Walking a nanobody across the surface of CcgAII

The target is CcgAII, a protein from Enterobacterales; the sequence used here may be only one domain of it. The binder is a nanobody, a single antibody domain that reaches its target mainly through three loops, CDR1, CDR2 and CDR3. Residues in both chains are numbered sequentially from the first one shown.

Target sequence: MSGKSEILNEFREQCAALSKETMPNSGLIYELYQRRLSDRIDYFLNAVPSEHREEALKLARQEFDYLTPEEIAEEIQRDRENGMCSHGIERDCCPLGCGDWDE

The site is built mostly from helices, with loops at its edges. One part is greasy and aromatic, with Met23, Leu28, Ile29, Tyr30 and Tyr33. Another is rich in acids, including Glu31, Glu71, Glu75 and Asp79, with the basic residues Arg35, Arg61 and Arg78 among them. Asp65 and Leu67 sit in one loop, Met84 and Gly88 in another.

Starting nanobody: DVQLVESGGGSVQAGGSLRLSCAASGKTDILKAKGWFRQAPGKEREGVAAGYTRSGRTYYADSVKGRFTVSLDNAENTVYLQMNSLKPEDTALYYCAAAKYRPFGPLEPEFYDYWGQGTQVTVSS

Predicted starting complex, target first:
């Protein structure tokens, strides 16, 4: 019985695998992990049949903190305007030296 | 530059329900996580429920899963805690908290930057 529930469970399992693969390379910076995971999930959303894609998107947001490329871009810009770096920490505390550079 | 004000606490019989509200004001667009914490007398403050403001993903302490629901209303800058099937062990001072950066430990108090003054919840047997 192939159906909506089975398709969404397979997508959930793929997202879980991507999460597991992405976590070790984030350096304990959540925004880096979240943005990398979202980018990877975005590719697999296109593999979900179009009639189920909206529900897969909701699942990704609710269970994996997925954000669209547009949402990520908006957040990065807002962080810059508030003196926060693109790595999700204060510019002066950023280990990559964001507070020392013209952005 | 962010203020949090809780409301909705009170006294209720075991098995009852309460709904807590937390209104955020000030520079609220920098907030990426909001949550509820509680502290019973003589105990450490503990995480109850929290959520990331953009995606809406939520987290719950094991002791409240299935009974409590956190919800975020970004348009009203308000976070809610619906508490059902209340037990005497839920009695505590409940705090709203918010963070500028998403924490890996969303139920850990040390990752939160802004705190309300708390609202008392008392559950009698």
């Amino acid at each position: 019985m192939s159906g909506k529930s089975e398709i969404l469970n397979e997508f959930r399992e793929q997202c879980a695998a991507l999460s597991k693969e992405t976590m070790p390379n984030s350096g304990l910076i959540y925004e880096l992990y979240q943005r990398r995971l979202s980018d990877r999930i975005d590719y697999f959303l296109n593999a979900v049949p179009s009639e189920h894609r909206e529900e897969a998107l909701k699942l990704a947001r609710q269970e994996f903190d997925y954000l669209t490329p547009e949402e990520i871009a908006e957040e990065i810009q807002r962080d810059r305007e508030n003196g926060m770096c693109s790595h999700g920490i204060e510019r002066d505390c950023c280990p990559l030296g964001c507070g020392d550079w013209d952005e | 530059d962010v203020q949090l004000v809780e409301s909705g606490g009170g006294s209720v019989q075991a098995g009852g329900s309460l709904r807590l509200s937390c209104a955020a004001s000030g520079k609220t667009d920098i907030l990426k996580a909001k949550g509820w914490f509680r502290q019973a007398p003589g105990k450490e403050r503990e995480g109850v429920a929290a959520g990331y403001t953009r995606s809406g993903r939520t987290y719950y302490a094991d002791s409240v899963k299935g009974r409590f629901t956190v919800s975020l209303d970004n348009a009203e800058n308000t976070v809610y805690l619906q508490m059902n099937s209340l037990k005497p062990e839920d009695t505590a001072l409940y705090y709203c908290a918010a963070a500028k950066y998403r924490p890996f430990g969303p139920l850990e108090p040390e990752f939160y930057d802004y705190w309300g003054q708390g609202t008392q919840v008392t559950v009698s047997s």

In the starting model, CDR1 and CDR2 lay largely on the charged region, while Phe104 of CDR3 covered the greasy one. Each step below changed the running best, which was replaced only when a variant ranked above it. Everything here, structures and outcomes alike, was computed, and no experiment has yet tested any of it.

Step 1 combined R54K in CDR2 with F104Y in CDR3. Predicted binding was unchanged, so the starting design stayed the running best. The binder's Arg54 had formed salt bridges with the target's Glu71 and Glu74; Lys54 lost both but still packed on Leu67 and Glu71. Tyr104 kept most of the greasy contacts of Phe104, lost Tyr33, and gained a hydrogen bond to the backbone of Gly27. The polar gain may have offset the lost charge pairing, though the pair cannot be separated.

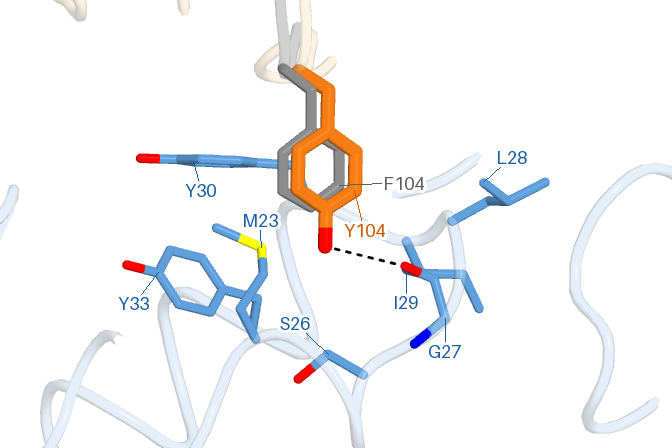
Close-up of F104Y, with the old side chain in gray, the new one in orange and target residues, including Met23, Tyr30 and Tyr33, in blue. Throughout, dashed lines are the polar contacts of just the one model drawn; the text follows the consensus of the predictions, so the two can differ.

Step 2 joined R54I in CDR2 to K100L in CDR3. Predicted affinity rose, and both mutations were carried forward. Ile54 gave up Arg54's salt bridges but packed on Leu67, Glu71 and Glu75, and it no longer placed a positive charge close to the target's Arg78. Leu100 exchanged a salt bridge with Glu90 for packing on Met84. Relief of the repulsion at Arg78 may have helped, but neither mutation was tried alone.

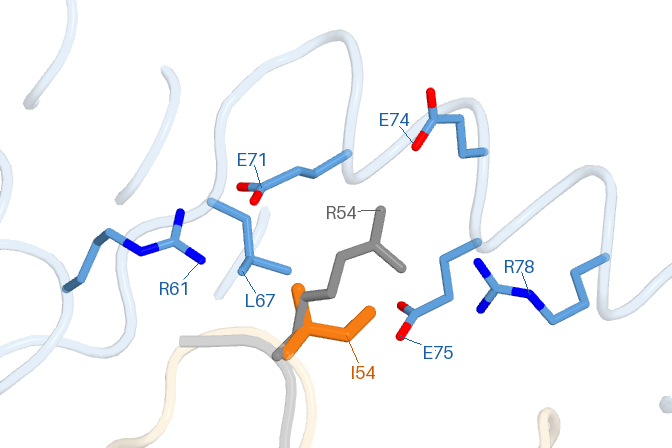
Close-up of R54I beside the target's Leu67, Glu71, Glu75 and Arg78.

Step 3 was a single CDR2 mutation, Y52H. It was favored by the calculation and became part of the running best. Tyr52 had packed on the target's Tyr30 and Asp65. His52 kept both contacts and added a hydrogen bond to Asp65, which is the likeliest reason for the gain: a polar ring suits an acidic neighbor.

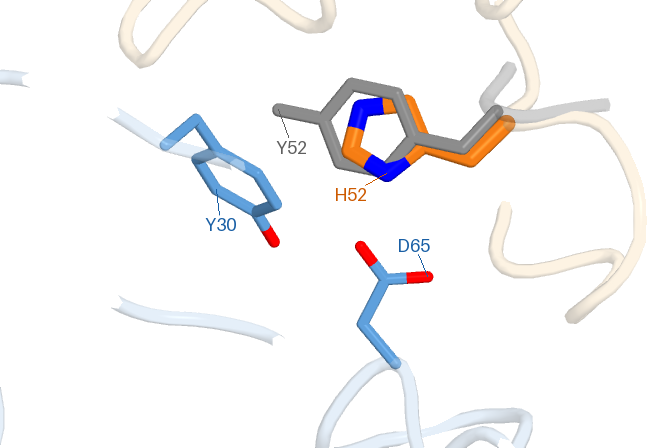
Close-up of Y52H next to the target's Tyr30 and Asp65.

Step 4 brought together K32H in CDR1, I54Y in CDR2 and Y101Q in CDR3. The combination was predicted to diminish binding severely, and the running best stood. Before the change, Lys32 formed a salt bridge with the target's Asp79, Ile54 packed on Leu67 and Glu71, and Tyr101 packed on Met84, Gly88 and Ile89. Afterward the model could not place the binder reliably, so there are no new contacts to read. Weaker charge pairing at position 32 may have contributed, but the blame cannot be divided.

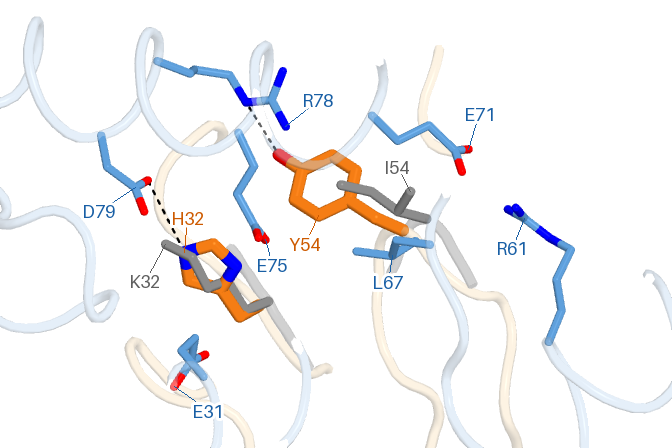
Close-up of K32H and I54Y around the target's Glu31, Leu67, Glu71 and Asp79.

Step 5 paired H52Y, which reversed the previous change at that position, with F104R. Predicted affinity fell sharply, and neither mutation was kept. Tyr52 lost the hydrogen bond to Asp65. Arg104 bonded to the backbone of Gly27 and Leu28 but packed only on Leu28, leaving Met23, Ile29, Tyr30 and Tyr33. Since Y52H alone had brought a plain gain rather than a large one, much of this drop probably came from putting a charge in a greasy area, though F104R was never isolated.

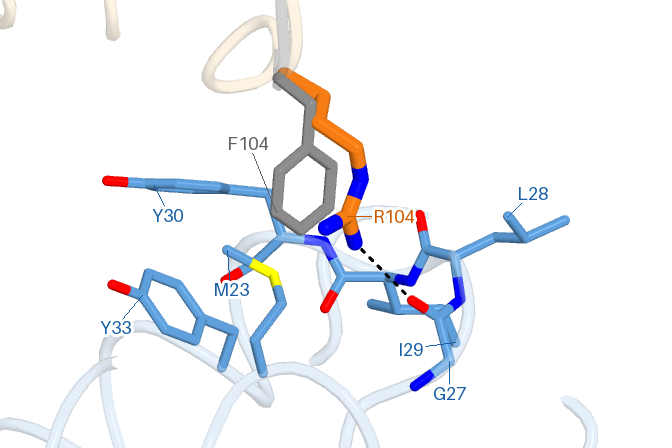
Close-up of F104R among the target's Met23, Leu28, Ile29, Tyr30 and Tyr33.

Step 6 tested F104W alone. The score barely moved, and the running best kept Phe104. Trp104 preserved all of the packing, on Met23, Leu28, Ile29, Tyr30 and Tyr33, and added a hydrogen bond to the backbone of Leu28. Both side chains are large and aromatic, which may be why they ranked alike; the contacts do not show why the extra bond brought no gain.

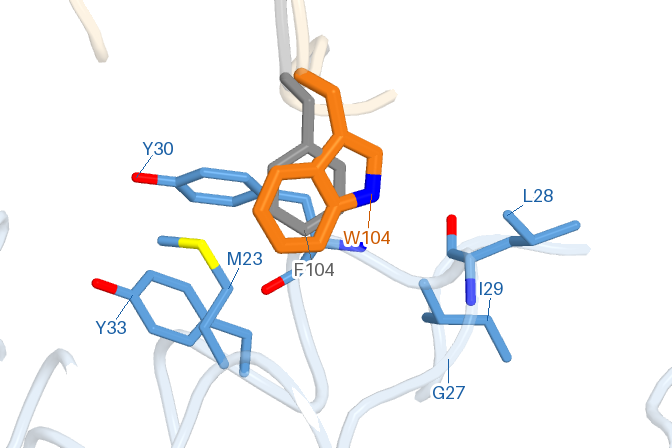
Close-up of F104W among the target's Met23, Leu28, Tyr30 and Tyr33.

Step 7 made one change in CDR2, S55Q. It was far inferior by the score and was dropped. Ser55 had packed on Asp65 and hydrogen-bonded to it. Gln55 kept those contacts, added a bond to the backbone of Asp65 and reached Arg61 and Leu67, while the binder's Arg102 lost its contacts with Gln34. The listed contacts do not account for so large a fall; one possibility is that the longer side chain fits poorly here.

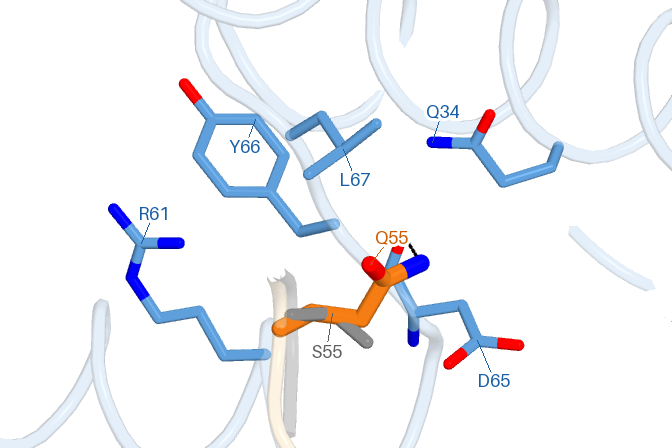
Close-up of S55Q near the target's Gln34, Arg61, Asp65 and Leu67.

Step 8 altered three CDR3 positions at once: Y101T + P103N + F104W. Predicted binding was improved, and all three entered the running best. Thr101 kept only the packing on Gly88, giving up Met84, Ile89 and a hydrogen bond to the backbone of Glu90. Asn103, like Pro103, only grazed Tyr30. Trp104 packed on Met23, Tyr30 and Tyr33 and bonded to the backbone of Leu28. The contacts do not explain the gain. Because F104W alone had made no difference, it more likely came from the other two mutations or from the combination.

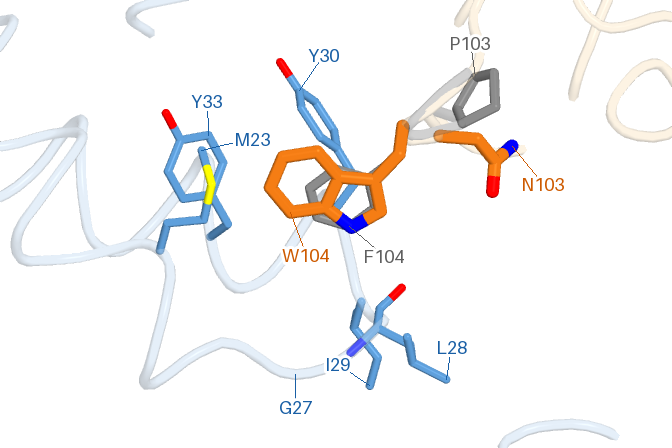
Close-up of P103N and F104W near the target's Met23, Leu28, Tyr30 and Tyr33.

Step 9 tried T101Y + N103V. The pair was disfavored by the calculation, and Thr101 and Asn103 remained. Tyr101 regained packing on Met84, Gly88 and Ile89 and its bond to the backbone of Glu90, while Val103 still made only slight contact with Tyr30. Elsewhere, the binder's Arg57 lost a hydrogen bond to the backbone of Glu63. More contact at position 101 therefore did not mean a better rank, and the model does not show why.

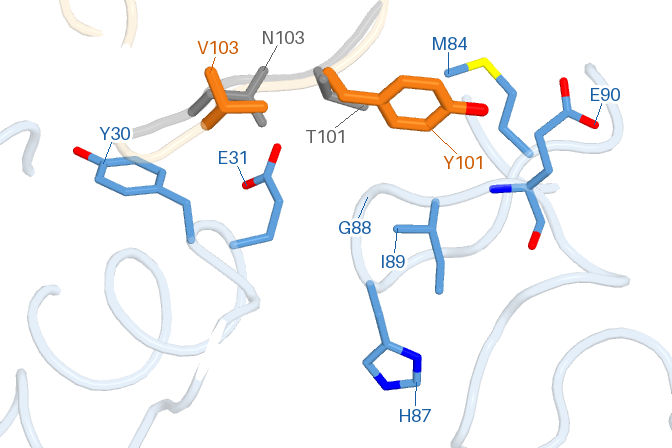
Close-up of T101Y and N103V near the target's Tyr30, Met84, Gly88 and Glu90.

Step 10 changed all three loops, with I30L + S55R + R102P. Predicted binding was drastically reduced, and the running best was retained. Ile30 had packed on Asn82 and Ser55 had bonded to Asp65, while Arg102 had formed a salt bridge with Glu75 and contacted Tyr30, Glu31 and Gln34. The variant yielded no trustworthy placement. Proline cannot replace arginine's charge, a plausible part of the problem, but the three mutations are not separated here.

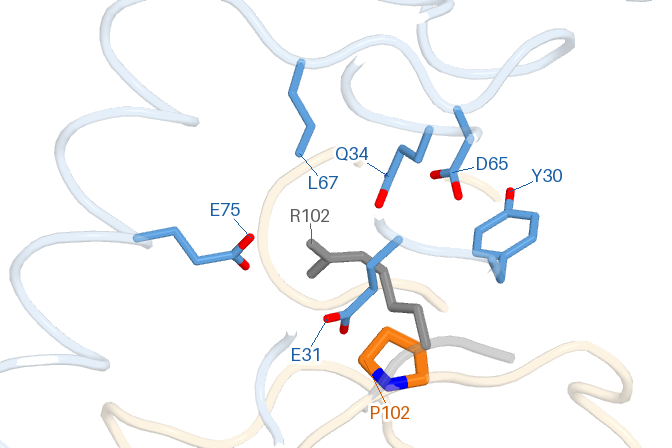
Close-up of R102P, laid onto the earlier design's pose, near the target's Glu31, Gln34 and Glu75.

Step 11 combined D29V, Y59E and R102F. It was far inferior by the score, and nothing was carried forward. Asp29 had packed on the target's Arg78 and made a backbone hydrogen bond to it, and Tyr59 had only brushed Tyr30 and Asp65. Again the binder's position could not be modelled with confidence. Phe102 also lacks the charge that paired with Glu75, yet either of the other changes may share the blame.

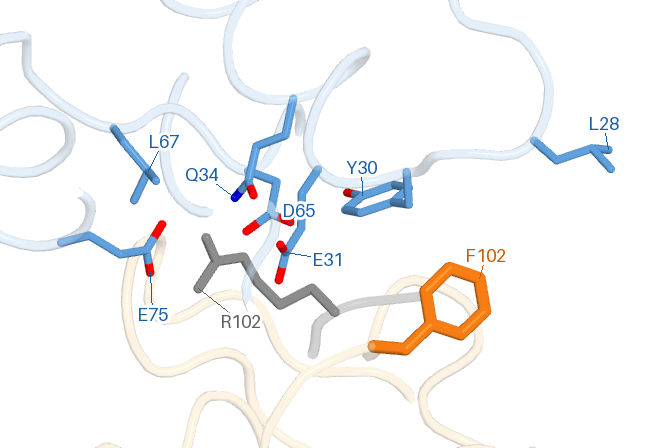
Close-up of R102F, laid onto the earlier design's pose, near the target's Tyr30, Glu31, Gln34 and Glu75.

Step 12 took I30L in CDR1 by itself. Predicted affinity held level, so Ile30 stayed. Leu30 packed on Asn82, as Ile30 had, and also on Arg78, while neighboring Asp29 lost its backbone hydrogen bond to Arg78. Two greasy side chains of similar size would be expected to behave alike.

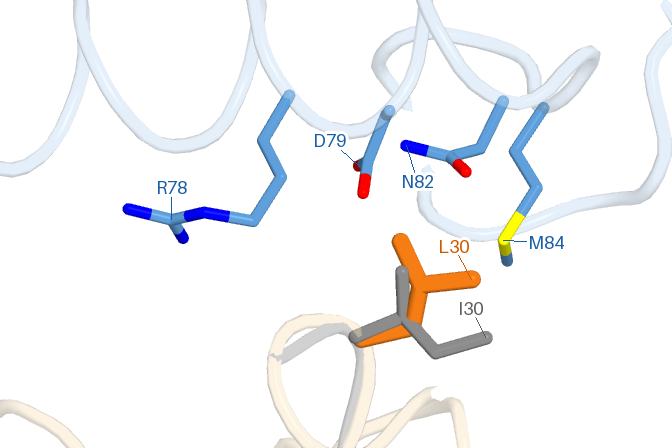
Close-up of I30L beside the target's Arg78 and Asn82.

Step 13 replaced one CDR3 residue, R102H. The change was predicted to diminish binding, and Arg102 was kept. His102 still packed on Tyr30, Glu31 and Gln34, kept the backbone bond to Glu31, and hydrogen-bonded to Glu31 and Gln34. What disappeared was the salt bridge with Glu75, so the loss of a firm positive charge beside these acids is the likely reason.

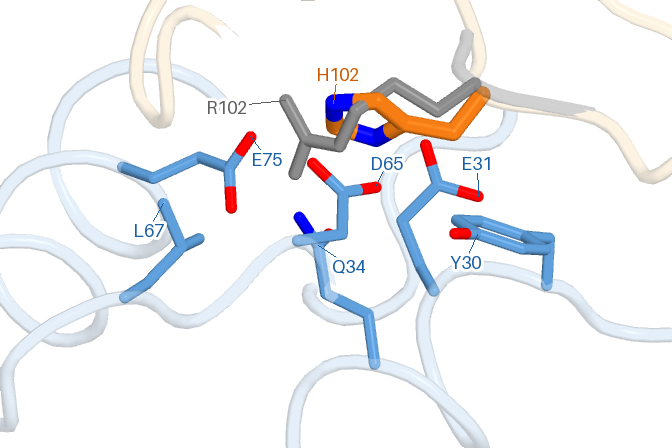
Close-up of R102H near the target's Tyr30, Glu31, Gln34 and Glu75.

Step 14 coupled D29Y in CDR1 with R57E in CDR2. Predicted binding dropped steeply, and the running best was unaltered. Arg57 had packed on Gln62 and Asp65 and bonded to the backbone of Gln62 and Glu63; Asp29 had contacted Arg78. No dependable pose emerged for the variant. Glu57 would bring a negative charge toward Asp65, which may have hurt, though D29Y could also be responsible.

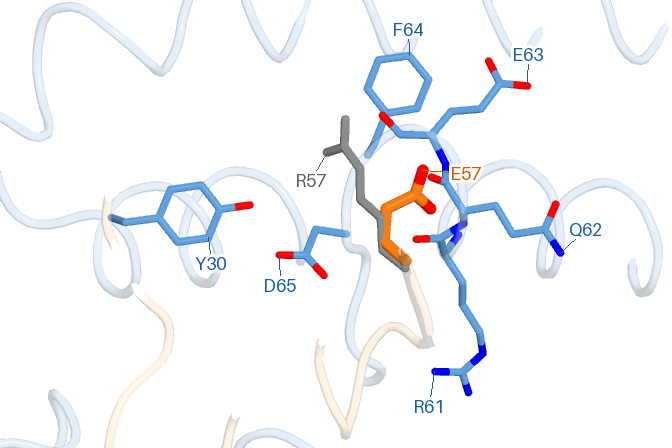
Close-up of R57E, laid onto the earlier design's pose, near the target's Gln62, Glu63 and Asp65.

Step 15 was Y59F, at the edge of CDR2. The calculation saw no real difference, and Tyr59 was retained. Tyr59 had touched Tyr30 and Asp65 only lightly, and Phe59 made no steady contact with the target. A side chain that contributes so little can plausibly change without consequence.

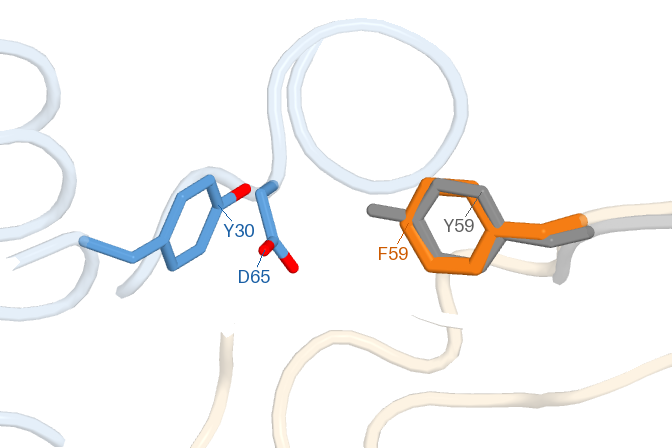
Close-up of Y59F near the target's Tyr30 and Asp65.

Step 16 merged Y59L, L100F and R102N. Predicted affinity fell a long way, and the running best was left as it was. Phe100 still packed on Met84, but Asn102 kept only Tyr30 and a hydrogen bond to Gln34, losing the salt bridge with Glu75 and the backbone bond to Glu31. The binder's His52 also lost its packing on Tyr30. The missing charge at position 102 is a reasonable suspect, not an isolated cause.

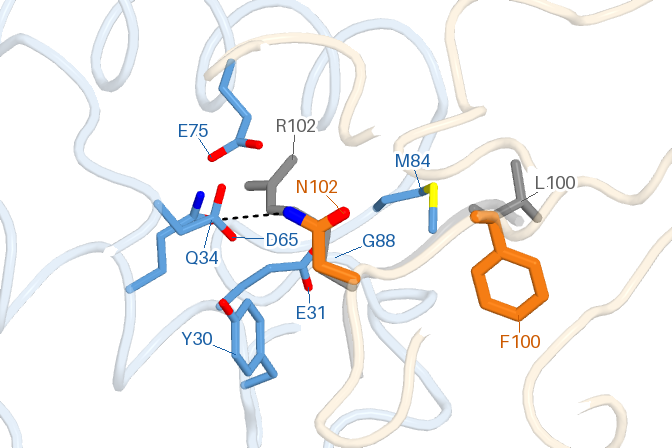
Close-up of L100F and R102N near the target's Tyr30, Glu31, Glu75 and Met84.

Step 17 set K32N in CDR1 alongside I54Y in CDR2. The pair was strongly disfavored by the calculation and was not adopted. Lys32 had formed a salt bridge with Asp79 and packed on Glu75, and Ile54 had packed on Leu67, Glu71 and Glu75. The variant had no reliable modelled pose. Neutral Asn32 could not replace the lysine's charge, but the part played by Tyr54 remains unknown.

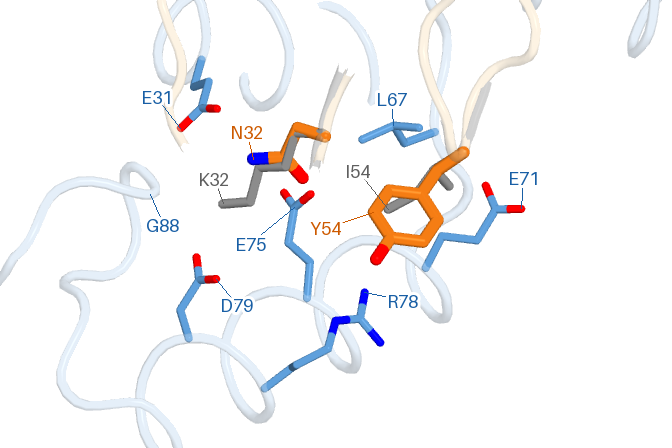
Close-up of K32N and I54Y, laid onto the earlier design's pose, near the target's Leu67, Glu71, Glu75 and Asp79.

The best design overall was the one reached at step 8. It carries Y52H, R54I, K100L, Y101T, P103N and F104W, and its predicted binding ranked far above that of the starting nanobody.

Final nanobody: DVQLVESGGGSVQAGGSLRLSCAASGKTDILKAKGWFRQAPGKEREGVAAGHTISGRTYYADSVKGRFTVSLDNAENTVYLQMNSLKPEDTALYYCAAALTRNWGPLEPEFYDYWGQGTQVTVSS

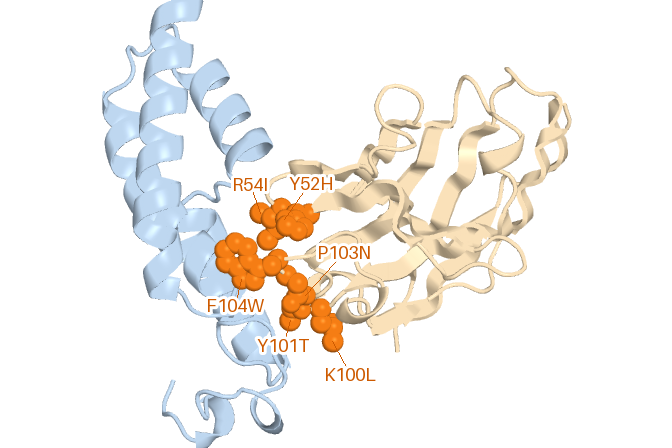
The whole final complex, with the target in pale blue, the binder in pale orange and the side chains that differ from the start as orange spheres.

Taken together, the predictions favor a binder that matches each part of this surface separately. Position 102 wants arginine, facing Glu31, Gln34 and Glu75: histidine alone was worse, and proline, phenylalanine and asparagine appeared only in combinations that fell far. Position 104 wants a large aromatic side chain against Met23, Tyr30 and Tyr33; arginine there is best avoided, though it was tested only alongside H52Y. At position 52, histidine suits Asp65 better than tyrosine, and at 55 the small serine is preferred, since glutamine alone cost a great deal.

Other lessons are less certain. Isoleucine at 54 and leucine at 100 were favored together, and tyrosine at 54 appeared only in failures that also removed Lys32. That lysine, near Asp79, and Arg57, near Asp65, both look worth keeping, but neither was tested alone. The same holds for Asp29, beside Arg78. Threonine at 101 with asparagine at 103 outranked tyrosine with valine, despite touching less of the target. Position 30 accepts either isoleucine or leucine, and 59 tolerates phenylalanine. Above all, the predictions advise against giving up positive charge near the target's acids, and against judging a mutation by the number of contacts it adds.